Tuning a minibinder against a MarR family protein

The starting design was a 68-residue minibinder with two helices joined by a loop. Its second helix lay against a MarR family protein from Planctomycetota. All structures, and all judgments of whether a change helped, hurt or preserved binding, were computed rather than measured.

Target sequence: MTGHDLAMALRGAYLAMHRRTDAALAEHGITADQFVLIAALAHGEATTQRELARRAASDPNTVRAMILLLEGQKLVVRAPHPTDARARTVALTAKGRRVYEQLWTASESVRERLLATVGEQNAPLLLSLLESVSRGLGNSTDKTEPTTIPVSSPA

Starting binder: SLLRIFLIALAGIISAPMAPLNDYYDEYLGDDGDDDDEIKKKKLKWAKISYSLYRAKMKIYYYLNENQ

This is the structural model for those sequences.
């Protein structure tokens, strides 16, 4: 067992879940990554584009593109930040909150399959370990550092 | 396996040409609100293109993950 084996397993698990989530949300015209942003806004976990970029673990330009597309669908609004002229706030519209509820329901089968696959007795330990990985690998990430999650593997 | 190598290279090629354009504006520069309608329309067009390329890259990653 090597660190590489763990990295490939994490990547494989992420891609499998991501694909299933994309499929579950497709009829709503919303992607898995857009759902992550919408959920963060709905839960009050982010209020700016920079905070959303950090939570999506994606490059800022992809997050900006997602926000512009969501704004075009009238799911979010952007506004000047009240105390920082360089920042823009992002908030869900009323339509955005209703769509979020639909996406949560539509993705339930993915979450149920994940829990069933892991086993309810194992889930607390897995969650704890994944949280440790996130803290250990992500605690020094800032706006000048790209996302370091490997996206390609050797053939 | 040659198909796999080709798809990895293609995903890299798709991503690379967009990176310089994607660095123009930090969202904290704050001047989107002053854009006229034509600039906003152009930015939305580029957002659609950029996100479509990202989505194509993700689909390639799904394929490679399923066929390792």
């Amino acid at each position: 067992m090597t660190g590489h084996d763990l990295a490939m397993a994490l990547r494989g698990a992420y891609l499998a879940m991501h694909r299933r989530t994309d499929a579950a949300l497709a009829e709503h015209g919303i992607t898995a990554d857009q759902f992550v942003l919408i959920a963060a806004l709905a839960h009050g976990e982010a209020t700016t584009q920079r905070e959303l970029a950090r939570r999506a673990a994606s490059d800022p330009n992809t997050v900006r593109a997602m926000i512009l597309l969501l704004e075009g669908q009238k799911l979010v609004v952007r506004a000047p930040h009240p105390t920082d002229a360089r920042a823009r706030t992002v908030a869900l519209t009323a339509k955005g909150r209703r769509v979020y509820e639909q996406l949560w329901t539509a993705s339930e089968s993915v979450r149920e399959r994940l829990l069933a696959t892991v086993g309810e007795q194992n889930a607390p330990l897995l969650l704890s370990l994944l949280e440790s990985v996130s803290r250990g690998l992500g605690n020094s990430t800032d706006k000048t550092e790209p996302t370091t999650i490997p996206v390609s593997s050797p053939a | 396996s040659l198909l796999r190598i080709f798809l990895i290279a293609l995903a890299g090629i798709i991503s690379a040409p967009m990176a310089p354009l994607n660095d123009y504006y930090d969202e904290y520069l704050g001047d989107d609100g002053d854009d006229d309608d034509e600039i906003k329309k152009k930015k939305l067009k580029w957002a659609k293109i950029s996100y479509s390329l990202y989505r194509a890259k993700m689909k390639i990653y799904y394929y490679l993950n399923e066929n390792q």

Along the second helix, binder L44, A47 and K48 met the target's A65, L68 and L69. Binder Y51, Y54 and R55 faced the more polar surface around target T31 and D33, while binder M58, Y61, Y62, N65 and E66 followed the target helix from G12 to D22. The first helix and loop added scattered contacts.

Round 1 made the substitution Y51->F. The binder's tyrosine had hydrogen-bonded to target T31 and nestled against Q34, T62, M66 and L69. For this variant, the interface was predicted to bind worse, and no reliable pose emerged. Since only a hydroxyl was removed, its bond to T31 probably mattered.

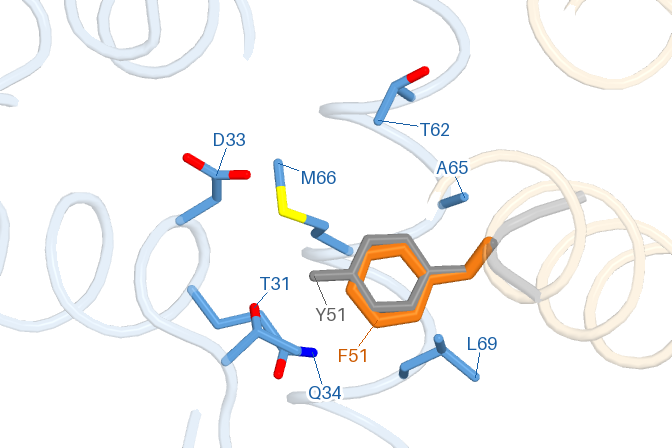
Y51->F near target T31, Q34, T62, M66 and L69, with the old side chain gray, the new one orange and target residues blue. Throughout, dashed lines are the polar contacts of just the one model drawn; some don't hold up in repeat predictions, and the text doesn't count them.

Round 2 combined Y54->T and Y62->D. Binder Y54 had hydrogen-bonded to target D33 and touched T62, while Y62 had bonded to target H18 and D22 and rested on L15 and R19. Following these substitutions, predicted binding was far worse than for the running best. The binder could not be placed confidently, perhaps because short side chains could not fill the space of two rings.

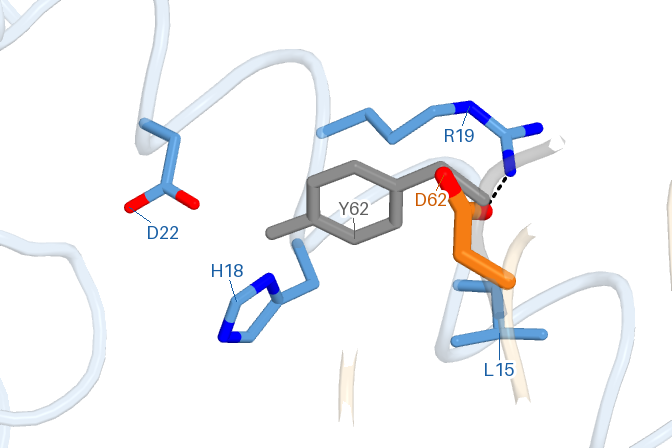
Y62->D beside target L15, H18, R19 and D22.

Round 3 tried K48->E, at a lysine lying against target L69. The predicted outcome was a gain of affinity, and this became the running best. The pose shifted, and the glutamate only grazed L69. Less positive charge may have suited the arginine-rich target surface, but the contacts did not explain the gain.

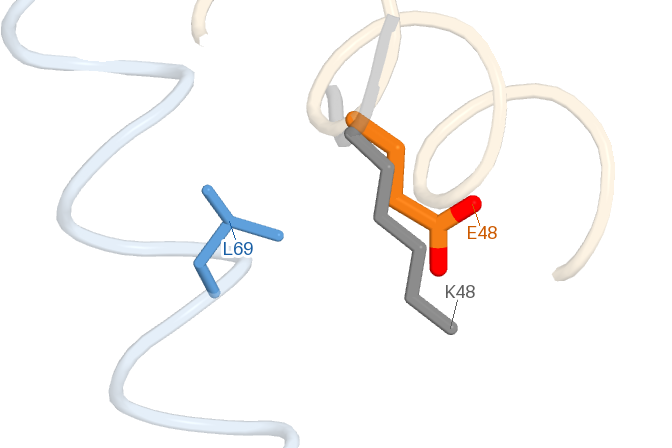
K48->E beside target L69.

Round 4 paired L29->E with D31->V. Binder L29 had leaned on target R64, and D31, in the loop, had brushed target R88. The pair was expected to leave affinity intact and was not kept. In a shifted pose, E29 touched target Q49 and hydrogen-bonded to the R88 backbone, while V31 found no lasting partner, suggesting an even trade.

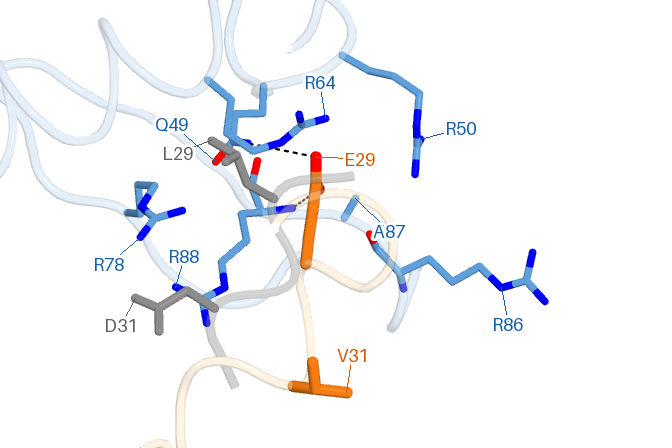
L29->E and D31->V near target Q49, R64 and R88.

Round 5 introduced L44->K and N65->D. Binder L44 had skimmed target L68 and L69, and N65 had hydrogen-bonded to the target's G12 backbone and touched L15. The modelled interface bound worse. K44 made no stable contact, and D65 kept only L15. Binder Y61 also left target L15, although N22 settled against target N61. Unlike asparagine, aspartate has no side-chain hydrogen-bond donor, which may explain part of the loss.

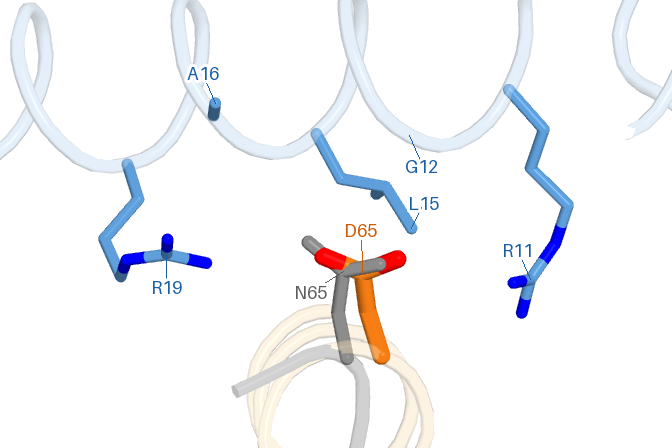
N65->D beside target G12 and L15.

Round 6 made E48->V and Y54->F. Binder E48 had scarcely reached target L69, whereas Y54 had bonded to D33 and touched T62. Afterward, the target was predicted to be bound worse than by the running best. No dependable pose was found, and the missing hydroxyl was a plausible but unisolated cause.

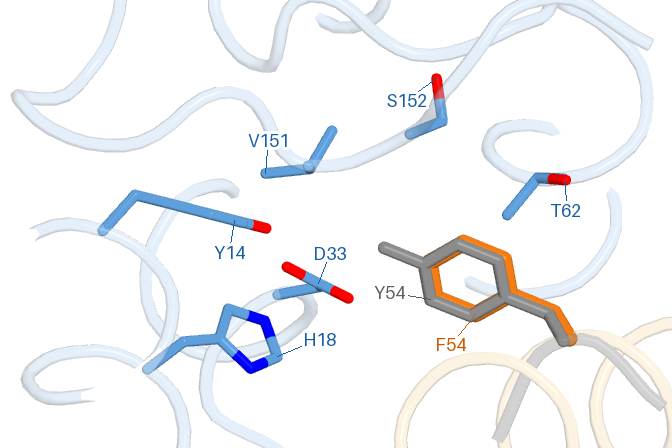
Y54->F near target H18, D33 and T62.

Round 7 joined M58->R to N65->D. Binder M58 had rested on target H18, and N65 had engaged the G12 backbone and L15. The prediction was a loss of affinity. The pose was uncertain, so either the new charge near H18 or the missing amide could have been responsible.

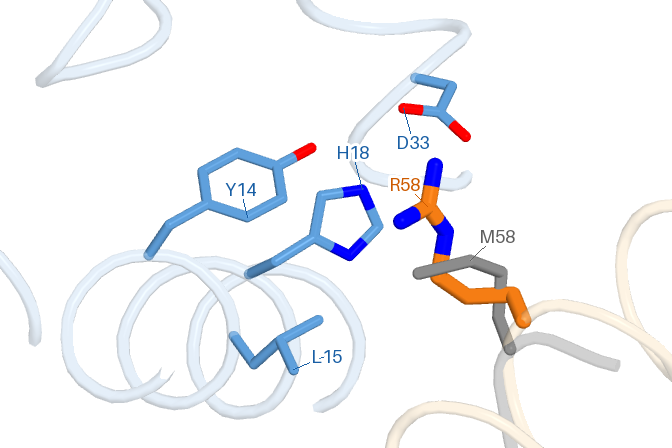
M58->R near target Y14, L15, H18 and D33.

Round 8 combined Y54->F and N65->A, at binder residues that had hydrogen-bonded to target D33 and G12, respectively. These substitutions were expected to lower affinity. F54 still lay against target D33 and T62, and A65 against L15, but both hydrogen bonds were gone. Packing alone apparently could not make up for them.

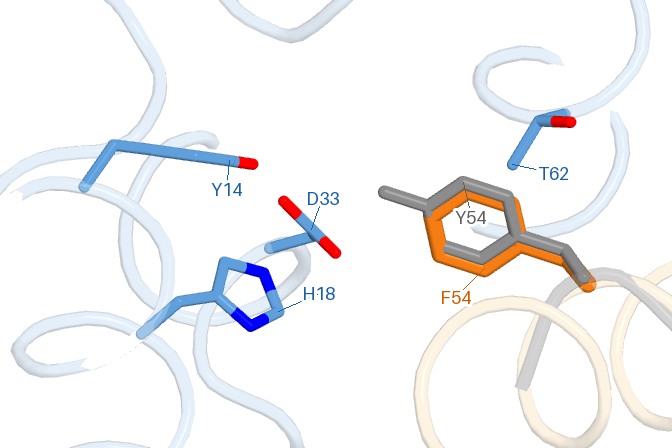
Y54->F with target Y14, H18, D33 and T62.

Round 9 tried L44->F and A47->I. Binder L44 had lightly touched target L68 and L69, and A47 had sat against target A65, L68 and L69. For this variant, computed binding was far worse, with no convincing pose. A branched side chain may not have fitted where alanine let the helices approach closely.

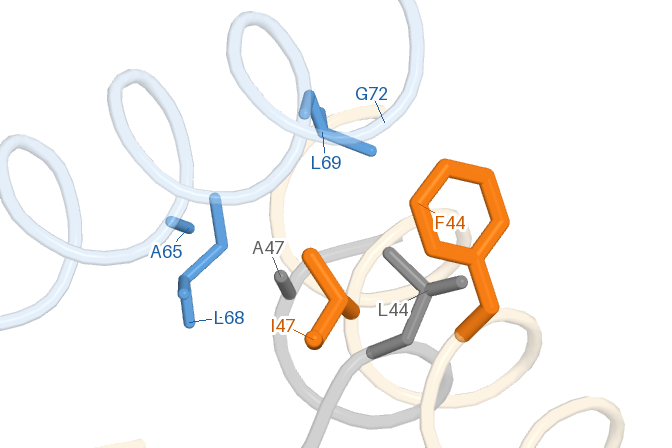
L44->F and A47->I beside target A65, L68, L69 and G72.

Round 10 paired N22->Q with Y51->M. Binder N22 had hydrogen-bonded to target N61, and Y51 to T31 within its pocket. Following the substitutions, modelled binding fell below that of the running best. The pose moved, Q22 merely touched N61, and M51 kept only target M66 and L69. Binder Y54 traded packing against target D33 for M66, and R55 left T31. Methionine seemed to satisfy only the pocket's nonpolar side.

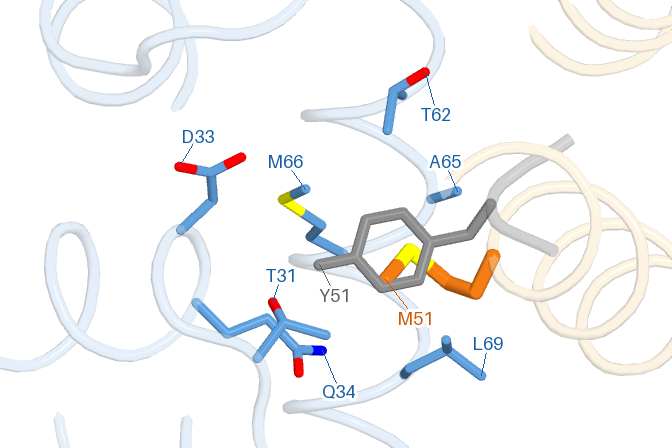
Y51->M among target T31, Q34, T62, M66 and L69.

Round 11 made Y25->I, at a first-helix residue with no persistent target contact. The predicted outcome was essentially no change in affinity, and tyrosine stayed. Isoleucine found no partner either, which probably explained the tolerance.

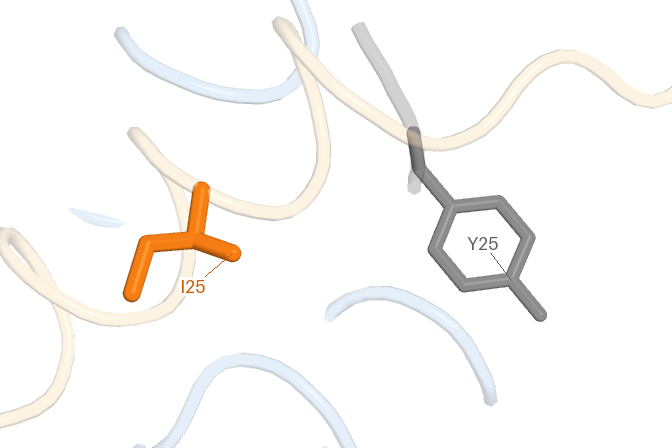
Y25->I, with the old binder laid onto the new pose and no target residue close enough to draw.

Round 12 tested Y28->A, at a ring that had leaned on target R86. The substitution was expected to preserve affinity and was not carried forward. The binder shifted so that A28 met target P60, Y25 reached target A53 and P60, and D31 formed a salt bridge with target R88. These contacts may have compensated for the ring.

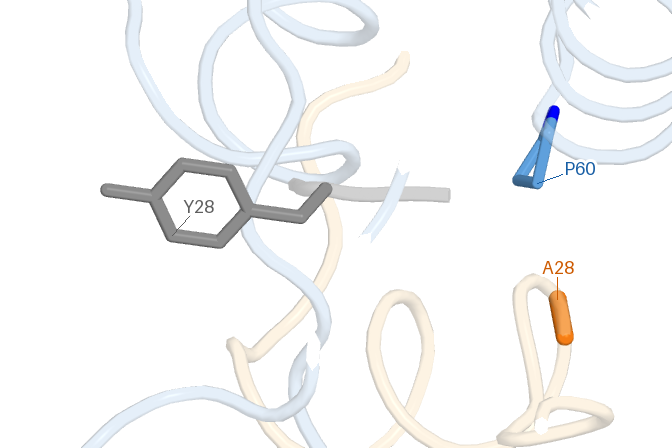
Y28->A beside target P60, with the old binder laid onto the new pose.

Round 13 introduced I5->E and D23->K in the first helix. Neither old residue held a steady target contact in the running best. This variant was predicted to bind far better, and both substitutions were kept. Neither new side chain engaged the target, but binder D31 gained a salt bridge with target R64, while binder N22 and K43 settled against target N61 and L68, respectively. The benefit was presumably indirect and could not be assigned to either substitution.

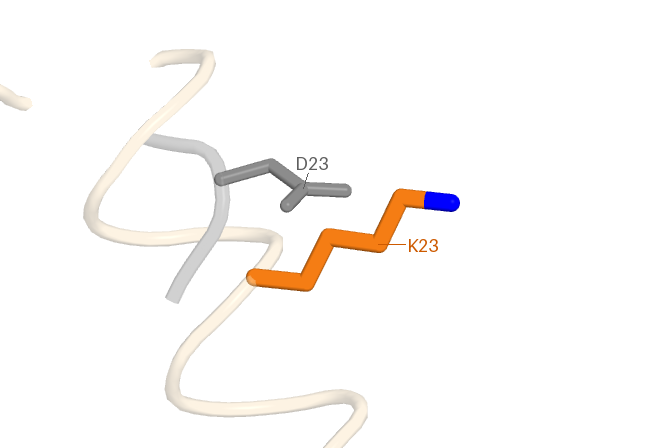
D23->K, with no target residue close enough to draw.

Round 14 combined P17->I in the first helix with D35->E in the loop, where neither residue had a regular target partner. After these changes, the target was expected to be bound better, making this the running best. I17 stayed out of contact, while E35 formed a salt bridge with target R78. Glutamate's extra reach may have helped, as might removing a proline from a helix.

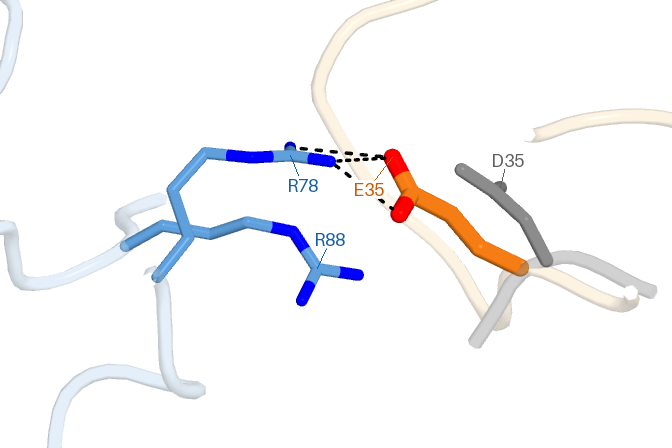
D35->E near target R78 and R88.

Round 15 made Y25->Q and Y51->H. Binder Y25 by then rested on target R64, and Y51 still occupied the pocket at T31. The predicted outcome was a large loss of affinity. Q25 only brushed R64, and H51 retained just target M66 and L69. Despite new contacts elsewhere, binder E35 lost its bridge to R78. Histidine was probably too short to span the pocket, though Q25 may have contributed.

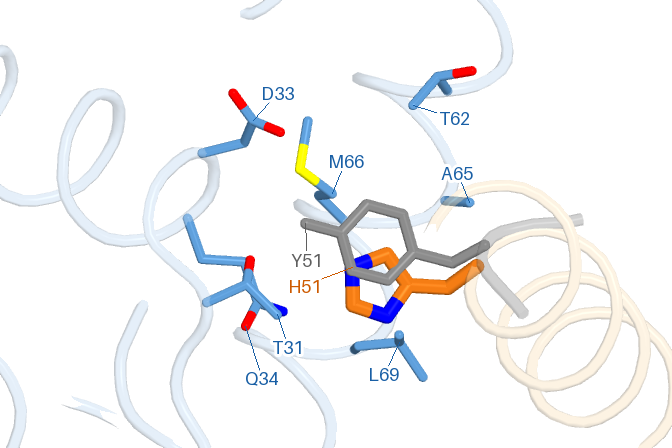
Y51->H among target T31, Q34, T62, M66 and L69.

Round 16 paired L44->F with Y51->E. Binder L44 had touched target L69, and Y51 had stretched from there to T31. The pair was expected to lower affinity. F44 kept its contact, but E51 touched only L69, and binder K43 left target L68. A carboxylate likely made a poor replacement for a ring in this partly nonpolar pocket.

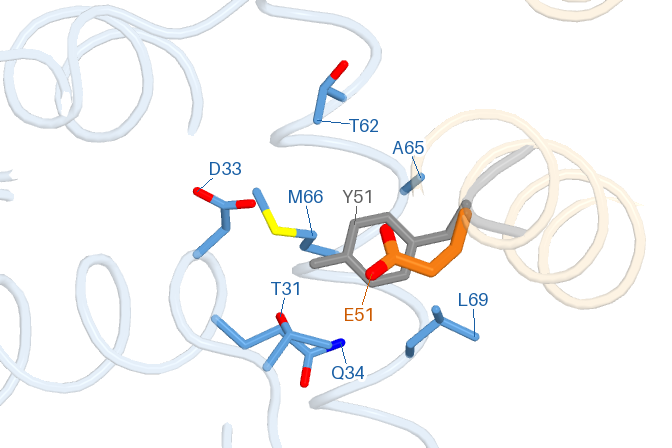
Y51->E among target T31, Q34, T62, M66 and L69.

Round 17 tried S50->Y and E66->Q. Binder S50 had grazed target A65, and E66 had formed a salt bridge with target R19. The modelled interface bound about as well as before, and the running best stood. Y50 hydrogen-bonded to target D59 and lay against N61 and T62, while Q66 touched R19 without the bridge. A gain and a loss may have cancelled.

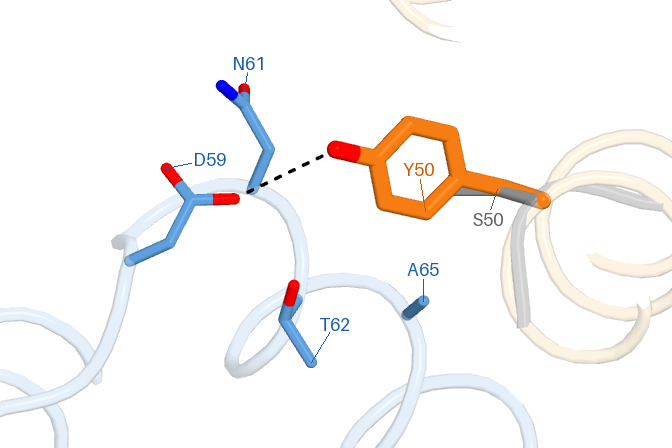
S50->Y near target D59, N61, T62 and A65.

Round 18 introduced N22->Y and D32->W. Binder N22 had rested on target N61, and D32 had skimmed target A85 and R86. Following these substitutions, predicted binding roughly matched the running best, and neither was kept. Y22 stayed on N61 and W32 leaned on R86, so extra bulk here seemed to add little.

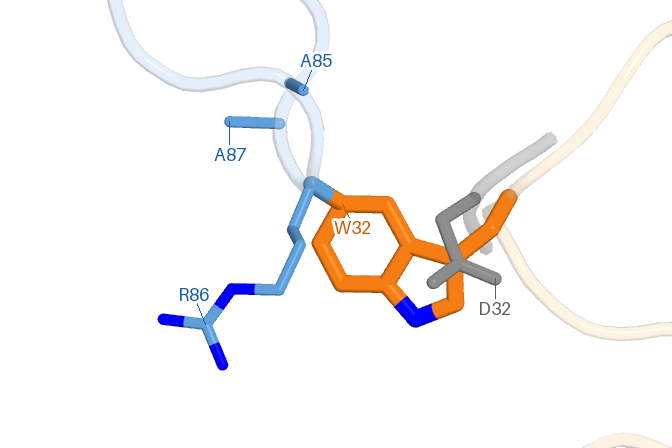
D32->W beside target A85, R86 and A87.

The best design overall came from round 14 and carried I5->E, P17->I, D23->K, D35->E and K48->E. It was predicted to bind far better than the start, with a confidently modelled interface.

Final binder: SLLREFLIALAGIISAIMAPLNKYYDEYLGDDGDEDDEIKKKKLKWAEISYSLYRAKMKIYYYLNENQ

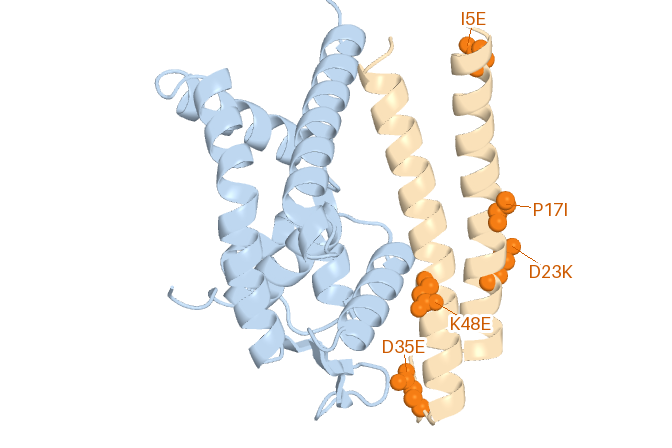
The final complex, with the target pale blue, the binder pale orange and side chains that differ from the start as orange spheres.

For this target, the predictions favored preserving the central contacts of the binder's second helix. The clearest preference was for tyrosine at 51, with its ring against target M66 and L69 and its hydroxyl at T31. Every variant carrying F, M, H or E there fared worse. Paired substitutions suggested, less directly, keeping a small residue at binder position 47, tyrosine at 54 for target D33, methionine at 58 for target H18, tyrosine at 62 for target H18 and D22, and asparagine at 65 for the target's G12 backbone.

The predicted gains came from outside that core, and the favored design placed acidic binder residues opposite target arginines: D26 and D31 at R64, E35 at R78, and E66 at R19. The predictions therefore favored exploring charge and reach around the edges, while avoiding removal of the central hydrogen-bonding groups or added bulk where binder A47 met the target.